Minibinder variants against a Planctomycetia dual specificity phosphatase

Target, the phosphatase catalytic domain: MRRLPGCSLWLGHAGDARDVPALRAAGIEAVVELAIDEAPAALPRDLARGRFPLVDGAGNPPWLLRAAVDMVALSLRANVPTLVCCGAGMSRTPAVAGAAIAMVLGCSPDEALAIAVEGGPADVSPNLWRDLSVLLDGGTGDVPDSGLGP

Starting binder, 81 residues: NRLKRRLKQEVRIMLLKLHLQLSREQKKKNEKVFEKIEEEKGMSKKEKKDFRYEMMAEMRKEIKKIMDKENEKMMKEIDKL

Folding the sequences together gives this model.
Amino acid sequence: MRRLPGCSLWLGHAGDARDVPALRAAGIEAVVELAIDEAPAALPRDLARGRFPLVDGAGNPPWLLRAAVDMVALSLRANVPTLVCCGAGMSRTPAVAGAAIAMVLGCSPDEALAIAVEGGPADVSPNLWRDLSVLLDGGTGDVPDSGLGP
Amino acid sequence: NRLKRRLKQEVRIMLLKLHLQLSREQKKKNEKVFEKIEEEKGMSKKEKKDFRYEMMAEMRKEIKKIMDKENEKMMKEIDKL
């Protein structure tokens, strides 16, 4: 797992969430698990956790994407050392981290993603990023179900 | 204590803003410098792509180095309070 420069956010893969000694050494206080295809990690009871089971691609419910992004954004604002992880740490992880940075800074989604992918492996699904970018553009609630607003 | 934790929160947001600013400045500076080098070397379209990829990776490493130094400096100063 790697720490994003200048903030309390760590990006990693599912194996990092299972390495409790490494979490303790890094001072991690919260874990955000993003992979639907990974079993939940066995975390100590004193770590805060959120599990948002995303697919690596299109079709994630907007409310689930928003919930994941909101938890990471909250941890950024509160300076809570937090691991964000998915299966390989290459797509869902940097995508949700980037969306949270965009929300906190009020910068463009693409600028925020560039920060999130710095210094580490990344192969972000274009469809996932499109869905997150739409969410950031307003989260207007135009259509509350499968019909995302235009 | 509470004051130090609050100062660290504010500094973290400020450091994220600095990171964004450095990325914007390096992007602008790099565009001009890369175009000049590409023209002087007479690079093919493929050579330009490979050159840009390598240079952007190097710039990202430089930004990370600056951000790590600033973060360490700021956190140490707060801890001394």

The site includes the target's N-terminal loop from R3 to S8, the stretch from S75 to N79, and a largely helical patch made of V104, L105, C107, E111, I115, E118 and G119. All structures here are predicted, and every binding outcome is computed from them rather than measured. Each mutant is built on the best design so far, called the template.

The first mutant carries R60N in binder helix 2. The starting binder has no reliable placement on the target, so R60 has no assignable partners. Predicted binding is weaker than the template's. The mutant cannot be placed either, which leaves the cause open, and R60 stays.

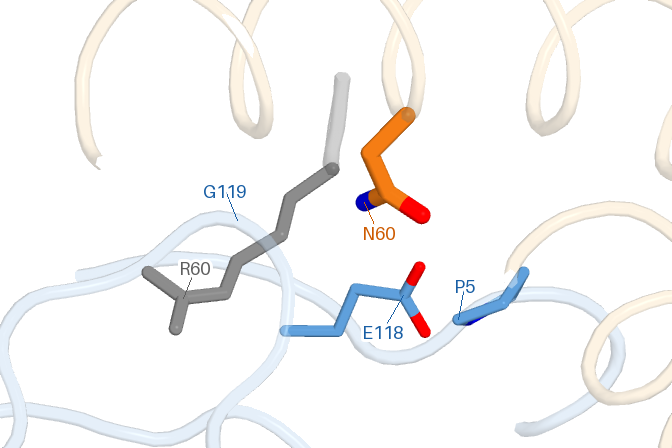
R60N with target P5, E118 and G119, the old binder overlaid on the new pose, showing the old side chain in gray, the new in orange and target residues in blue. In every panel, a dashed line is a polar contact in that particular model; some don't hold up in repeat predictions, and the text doesn't count them.

R12Q/N71K changes one position in each helix, neither with assignable contacts beforehand. Against the template, the prediction comes out far better, and both changes carry forward. The binder now has a defined pose. Its Q12 rests against target C7 and N79 and hydrogen bonds to the S8 side chain and the backbones of S8 and L76. Binder K71 touches target G6 and bonds to the C7 backbone, though it lies near the positive R3. These backbone bonds plausibly fix the helices in place, but this mutant cannot divide the credit.

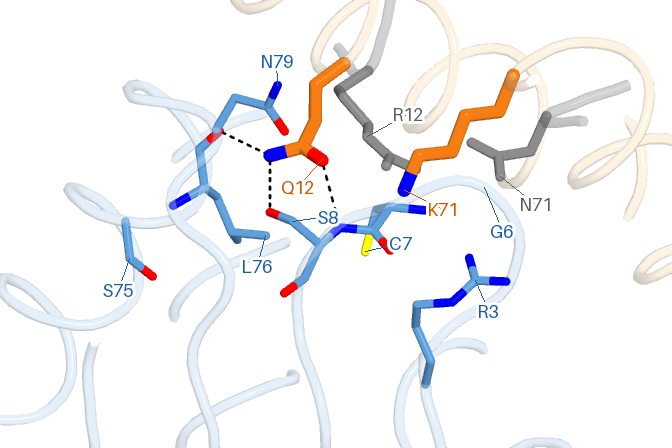
R12Q/N71K with target R3, G6, C7, S8, L76 and N79.

Q12R returns arginine to the position that bridges target S8 and L76, keeping K71. With this change, modelled binding appears greatly diminished. The defined pose is lost, so K71 alone is not enough. Arginine is longer and its side chain only donates hydrogen bonds, which probably makes it a poor substitute for an amide that also accepts them.

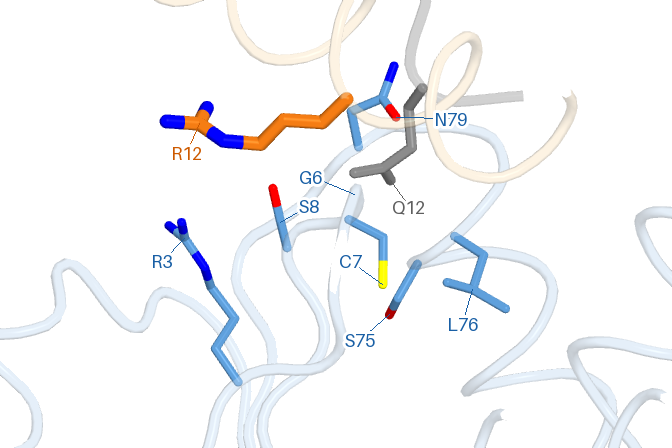
Q12R with target C7, S8, L76 and N79.

M67L alters a helix 2 residue lying against target P5 and G6. Its predicted binding is far weaker than that of the template, and no dependable pose remains. Leucine is also hydrophobic, so shape is the likely issue: flexible, unbranched methionine may lie closer along the loop.

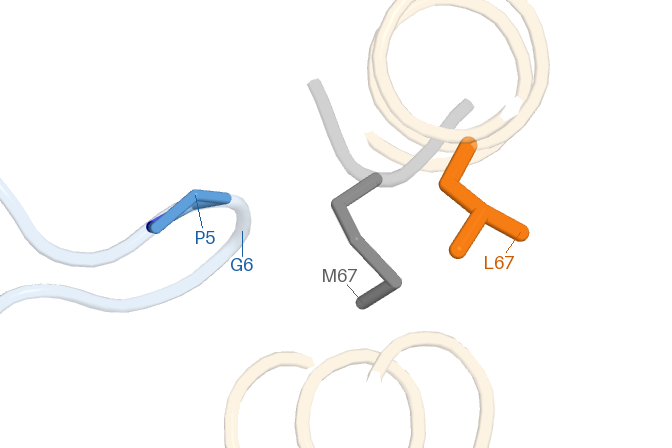
M67L overlaid on the earlier pose, with target P5 and G6.

Q12G/H19I removes the bridging amide and replaces a helix 1 histidine that touches target P5 and I115 and hydrogen bonds to E118. The computed result against the template is far worse, with no settled placement. Neither new residue can make side-chain hydrogen bonds, and glycine may loosen the helix, so either change could be responsible.

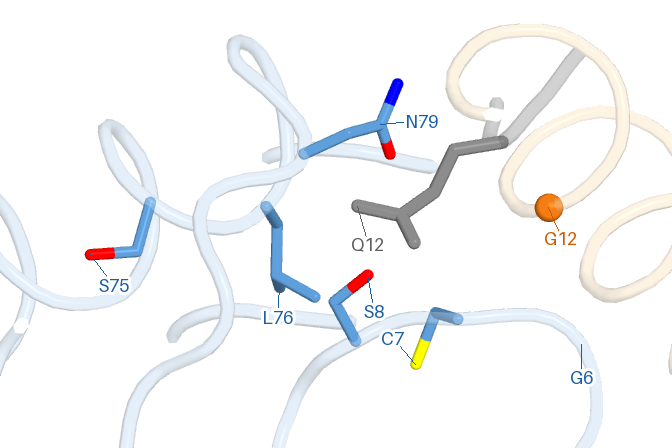
Q12G with target C7, S8, L76 and N79.

Q12L/I13Y changes the same glutamine along with its neighbor, which contacts target R77. With this pair present, predicted binding appears sharply reduced and the pose becomes uncertain. Leucine has roughly the bulk of glutamine without its polar tip, while tyrosine may crowd the surface near R77. The two effects cannot be separated here.

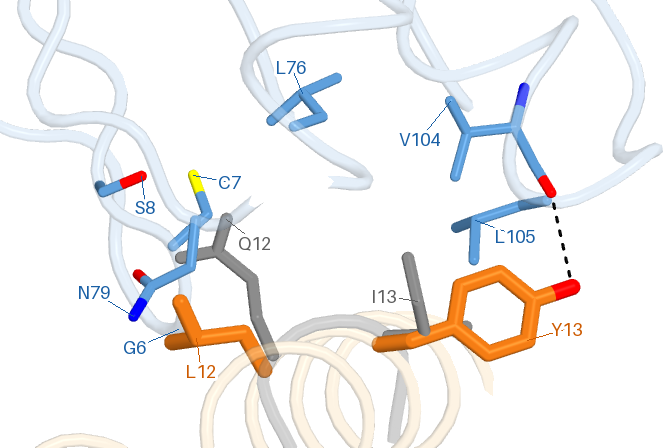
Q12L/I13Y with target S8, L76, N79, V104 and L105.

Q9M replaces a helix 1 glutamine that touches target A78 and hydrogen bonds to its backbone. This mutant is expected to bind more weakly than the template. M9 still touches A78, and binder H19 gains packing against target E118, but the bond to A78 is gone. That polar link seems to be worth more than the added packing.

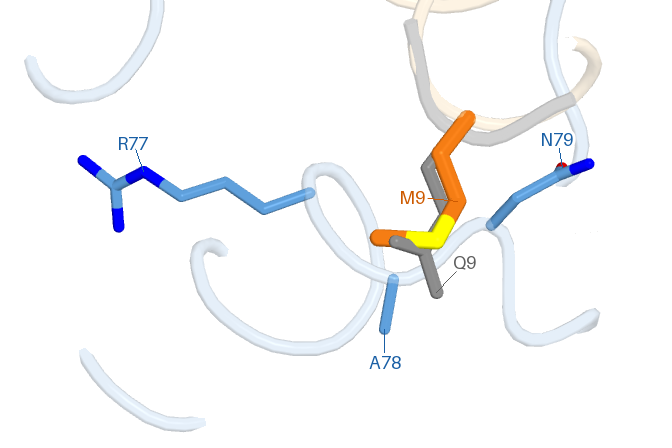
Q9M with target R77, A78 and N79.

M67Y puts an aromatic ring where methionine meets target P5 and G6. Compared with the template, the prediction is far worse, and the binder has no reliable placement. Taken with the leucine result, this suggests that the loop accommodates a slim, adaptable chain better than a branch or a ring.

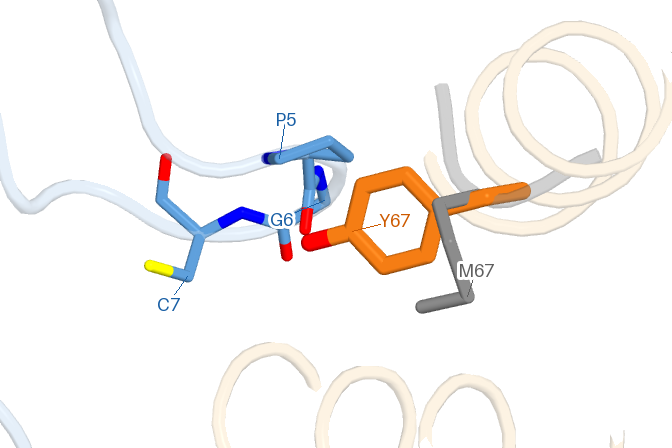
M67Y overlaid on the earlier pose, with target P5, G6 and C7.

Q12N shortens by one carbon the side chain that bonds to target S8 and L76. With asparagine there, modelled binding appears diminished. N12 keeps the same partners, so the contacts alone do not explain the drop. The shorter chain may reach them with poorer geometry.

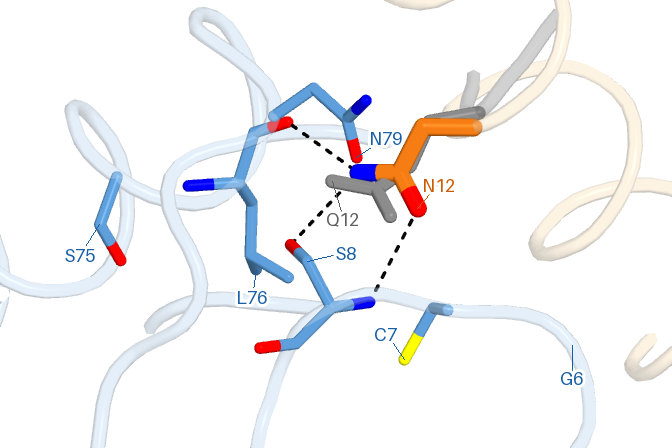
Q12N with target C7, S8, L76 and N79.

R60M removes the charge from a helix 2 residue that, in this template, leans on target E118. Predicted binding is far weaker than the template's, although M60 still touches E118. Losing a positive charge near the glutamate may contribute, but the contacts do not account for so large a fall.

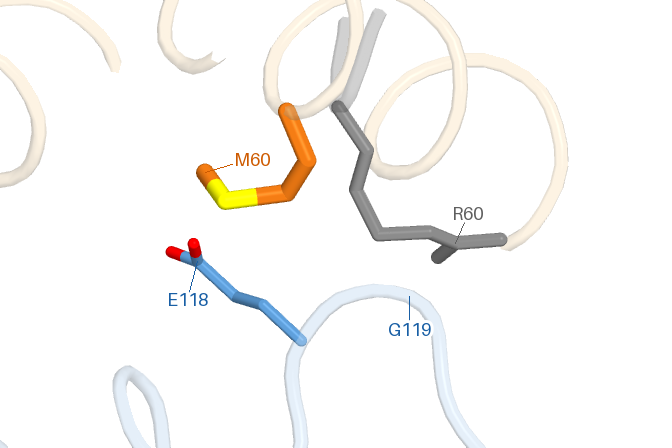
R60M with target E118 and G119.

I13P/L20D changes two hydrophobic residues in helix 1: I13 meets target R77, and L20 sits among target L105, C107, E111 and I115. The computed comparison with the template reads far worse, and the pose is no longer defined. Proline probably disrupts the helix, while aspartate brings a negative charge to a largely nonpolar patch beside E111. Either could be enough.

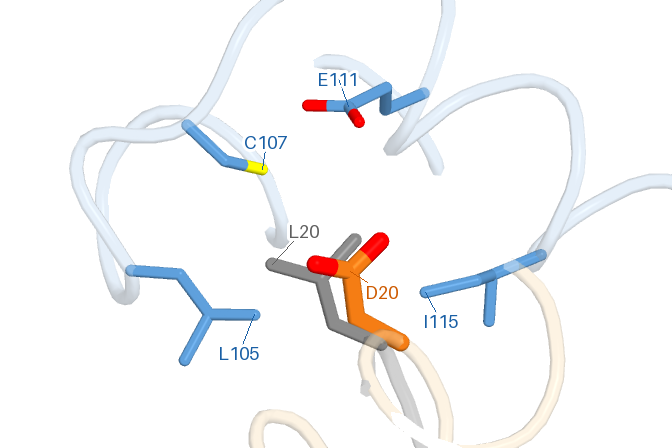
L20D overlaid on the earlier pose, with target L105, C107, E111 and I115.

D68E lengthens a helix 2 acid that forms a salt bridge with target R3 and a hydrogen bond to the G6 backbone. In its presence, predicted binding appears enhanced, and this mutant becomes the template. E68 keeps both interactions, while binder L16 loses its contact with target C7. The contacts do not make the gain obvious. Glutamate may reach its partners with less strain, and it generally suits a helix better than aspartate.

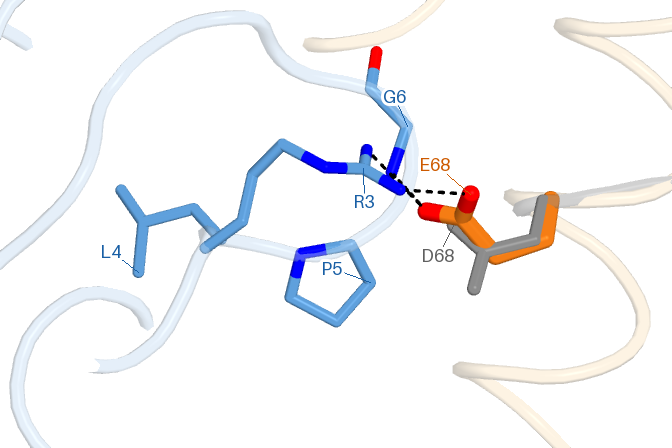
D68E with target R3, L4, P5 and G6.

Q12R is now made on the E68 template, where Q12 hydrogen bonds to target N79 as well as S8 and L76. The mutant's computed binding is far weaker than the template's. Its placement again becomes unreliable, consistent with arginine fitting poorly between these target segments.

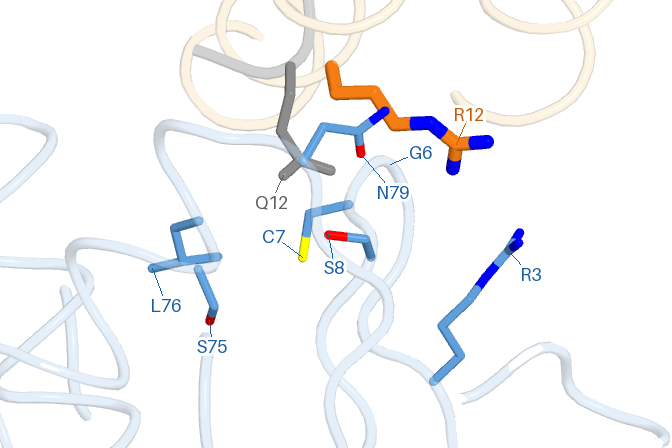
Q12R with target R3, C7, S8, L76 and N79.

K64T puts a short, neutral side chain in place of a helix 2 lysine that touches target P5. Against the template, the prediction is about equivalent, and K64 is kept. T64 also touches P5, suggesting that this contact needs neither the charge nor the length of lysine.

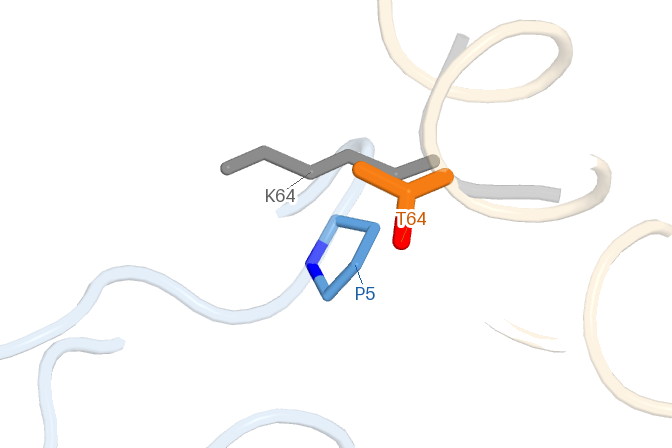
K64T with target P5.

Q12N, also on the E68 template, shortens the residue that rests on target C7 and bonds to S8, L76 and N79. With this change, modelled binding appears reduced. N12 keeps the L76 backbone bond and still touches N79, but loses the C7 contact and the hydrogen bonds to S8 and N79. Insufficient reach would fit both asparagine results.

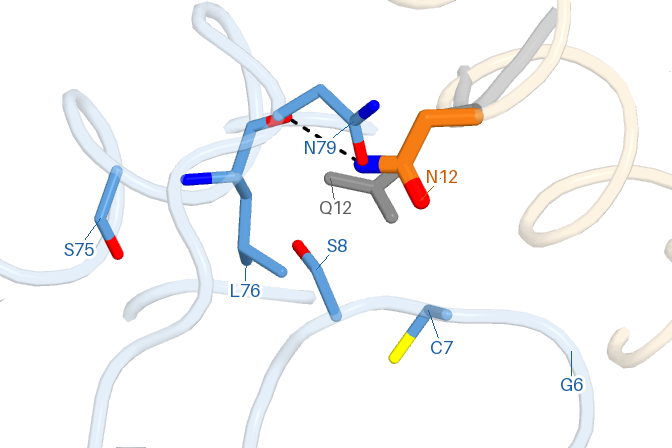
Q12N with target G6, C7, S8, L76 and N79.

R60A trims the arginine beside target E118 to a methyl group. Predicted binding is stronger than that of the template, and the change carries forward. A60 still touches E118, as arginine and methionine do, so the contacts do not explain their order, and a positive charge is evidently not required. Alanine may help by being both compact and favorable to a helix, a combination that arginine, methionine and asparagine each lack.

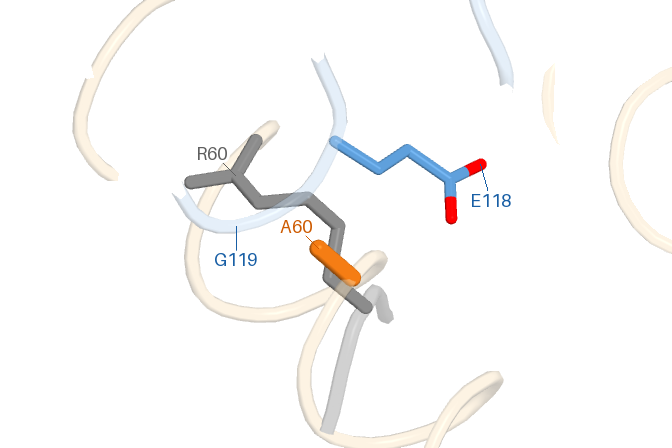
R60A with target E118 and G119.

A60K/K71Y replaces that alanine, next to target E118, and the lysine that touches target G6 and bonds to the C7 backbone. Relative to the template, the prediction is worse, and neither change is kept. K60 finds no consistent partner. Y71 lies against target R3, G6 and C7 without the backbone bond. Binder E68 also loses its bond to G6, while binder L16 regains contact with C7. The lost hydrogen bonds and the lost E118 contact may both contribute.

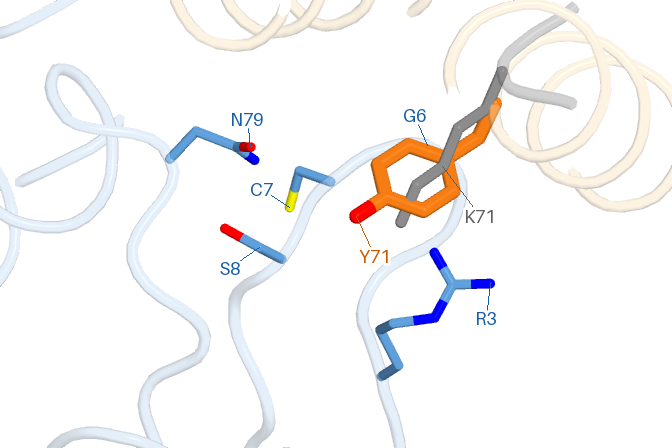
K71Y with target R3, G6, C7, S8 and N79.

The best design overall is R12Q/R60A/D68E/N71K, which has a confidently modelled interface and is predicted to bind far better than the start.

Its sequence: NRLKRRLKQEVQIMLLKLHLQLSREQKKKNEKVFEKIEEEKGMSKKEKKDFRYEMMAEMAKEIKKIMEKEKEKMMKEIDKL

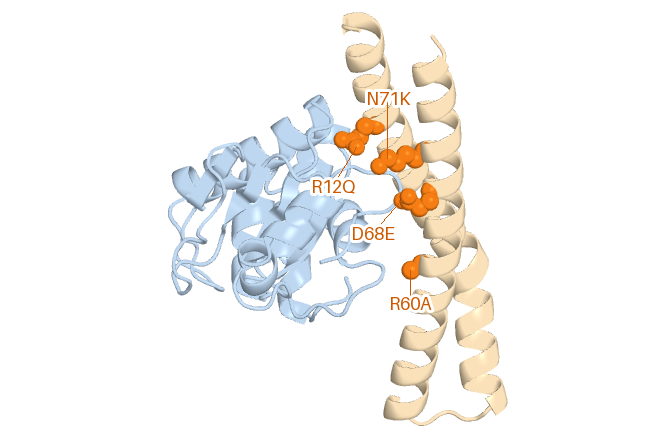
The whole final complex, with the target pale blue, the binder pale orange and the R12Q/R60A/D68E/N71K side chains as orange spheres.

The predictions favor a binder that hydrogen bonds to this target's exposed backbone. The clearest preference is for glutamine at binder position 12, spanning target S8 and L76, supported by glutamine at 9 reaching A78. Along the target's N-terminal loop, they favor flexible methionine at 67 over P5 and G6, and glutamate at 68 paired with R3. Alanine is the best residue tried at 60, while 64 accepts lysine or threonine.

The favored interface also has hydrophobic binder residues I13, L16 and L20 against the target's helices, H19 and I63 at target E118, R24 paired with target E111, and K71 bonded to the target's C7 backbone, though none of these is tested alone. The predictions argue against a longer or shorter side chain at 12, losing the hydrogen bond at 9, a branch or ring at 67, and methionine or asparagine at 60. On the less direct evidence of paired changes, they also disfavor glycine or proline in helix 1 and an acid at 20.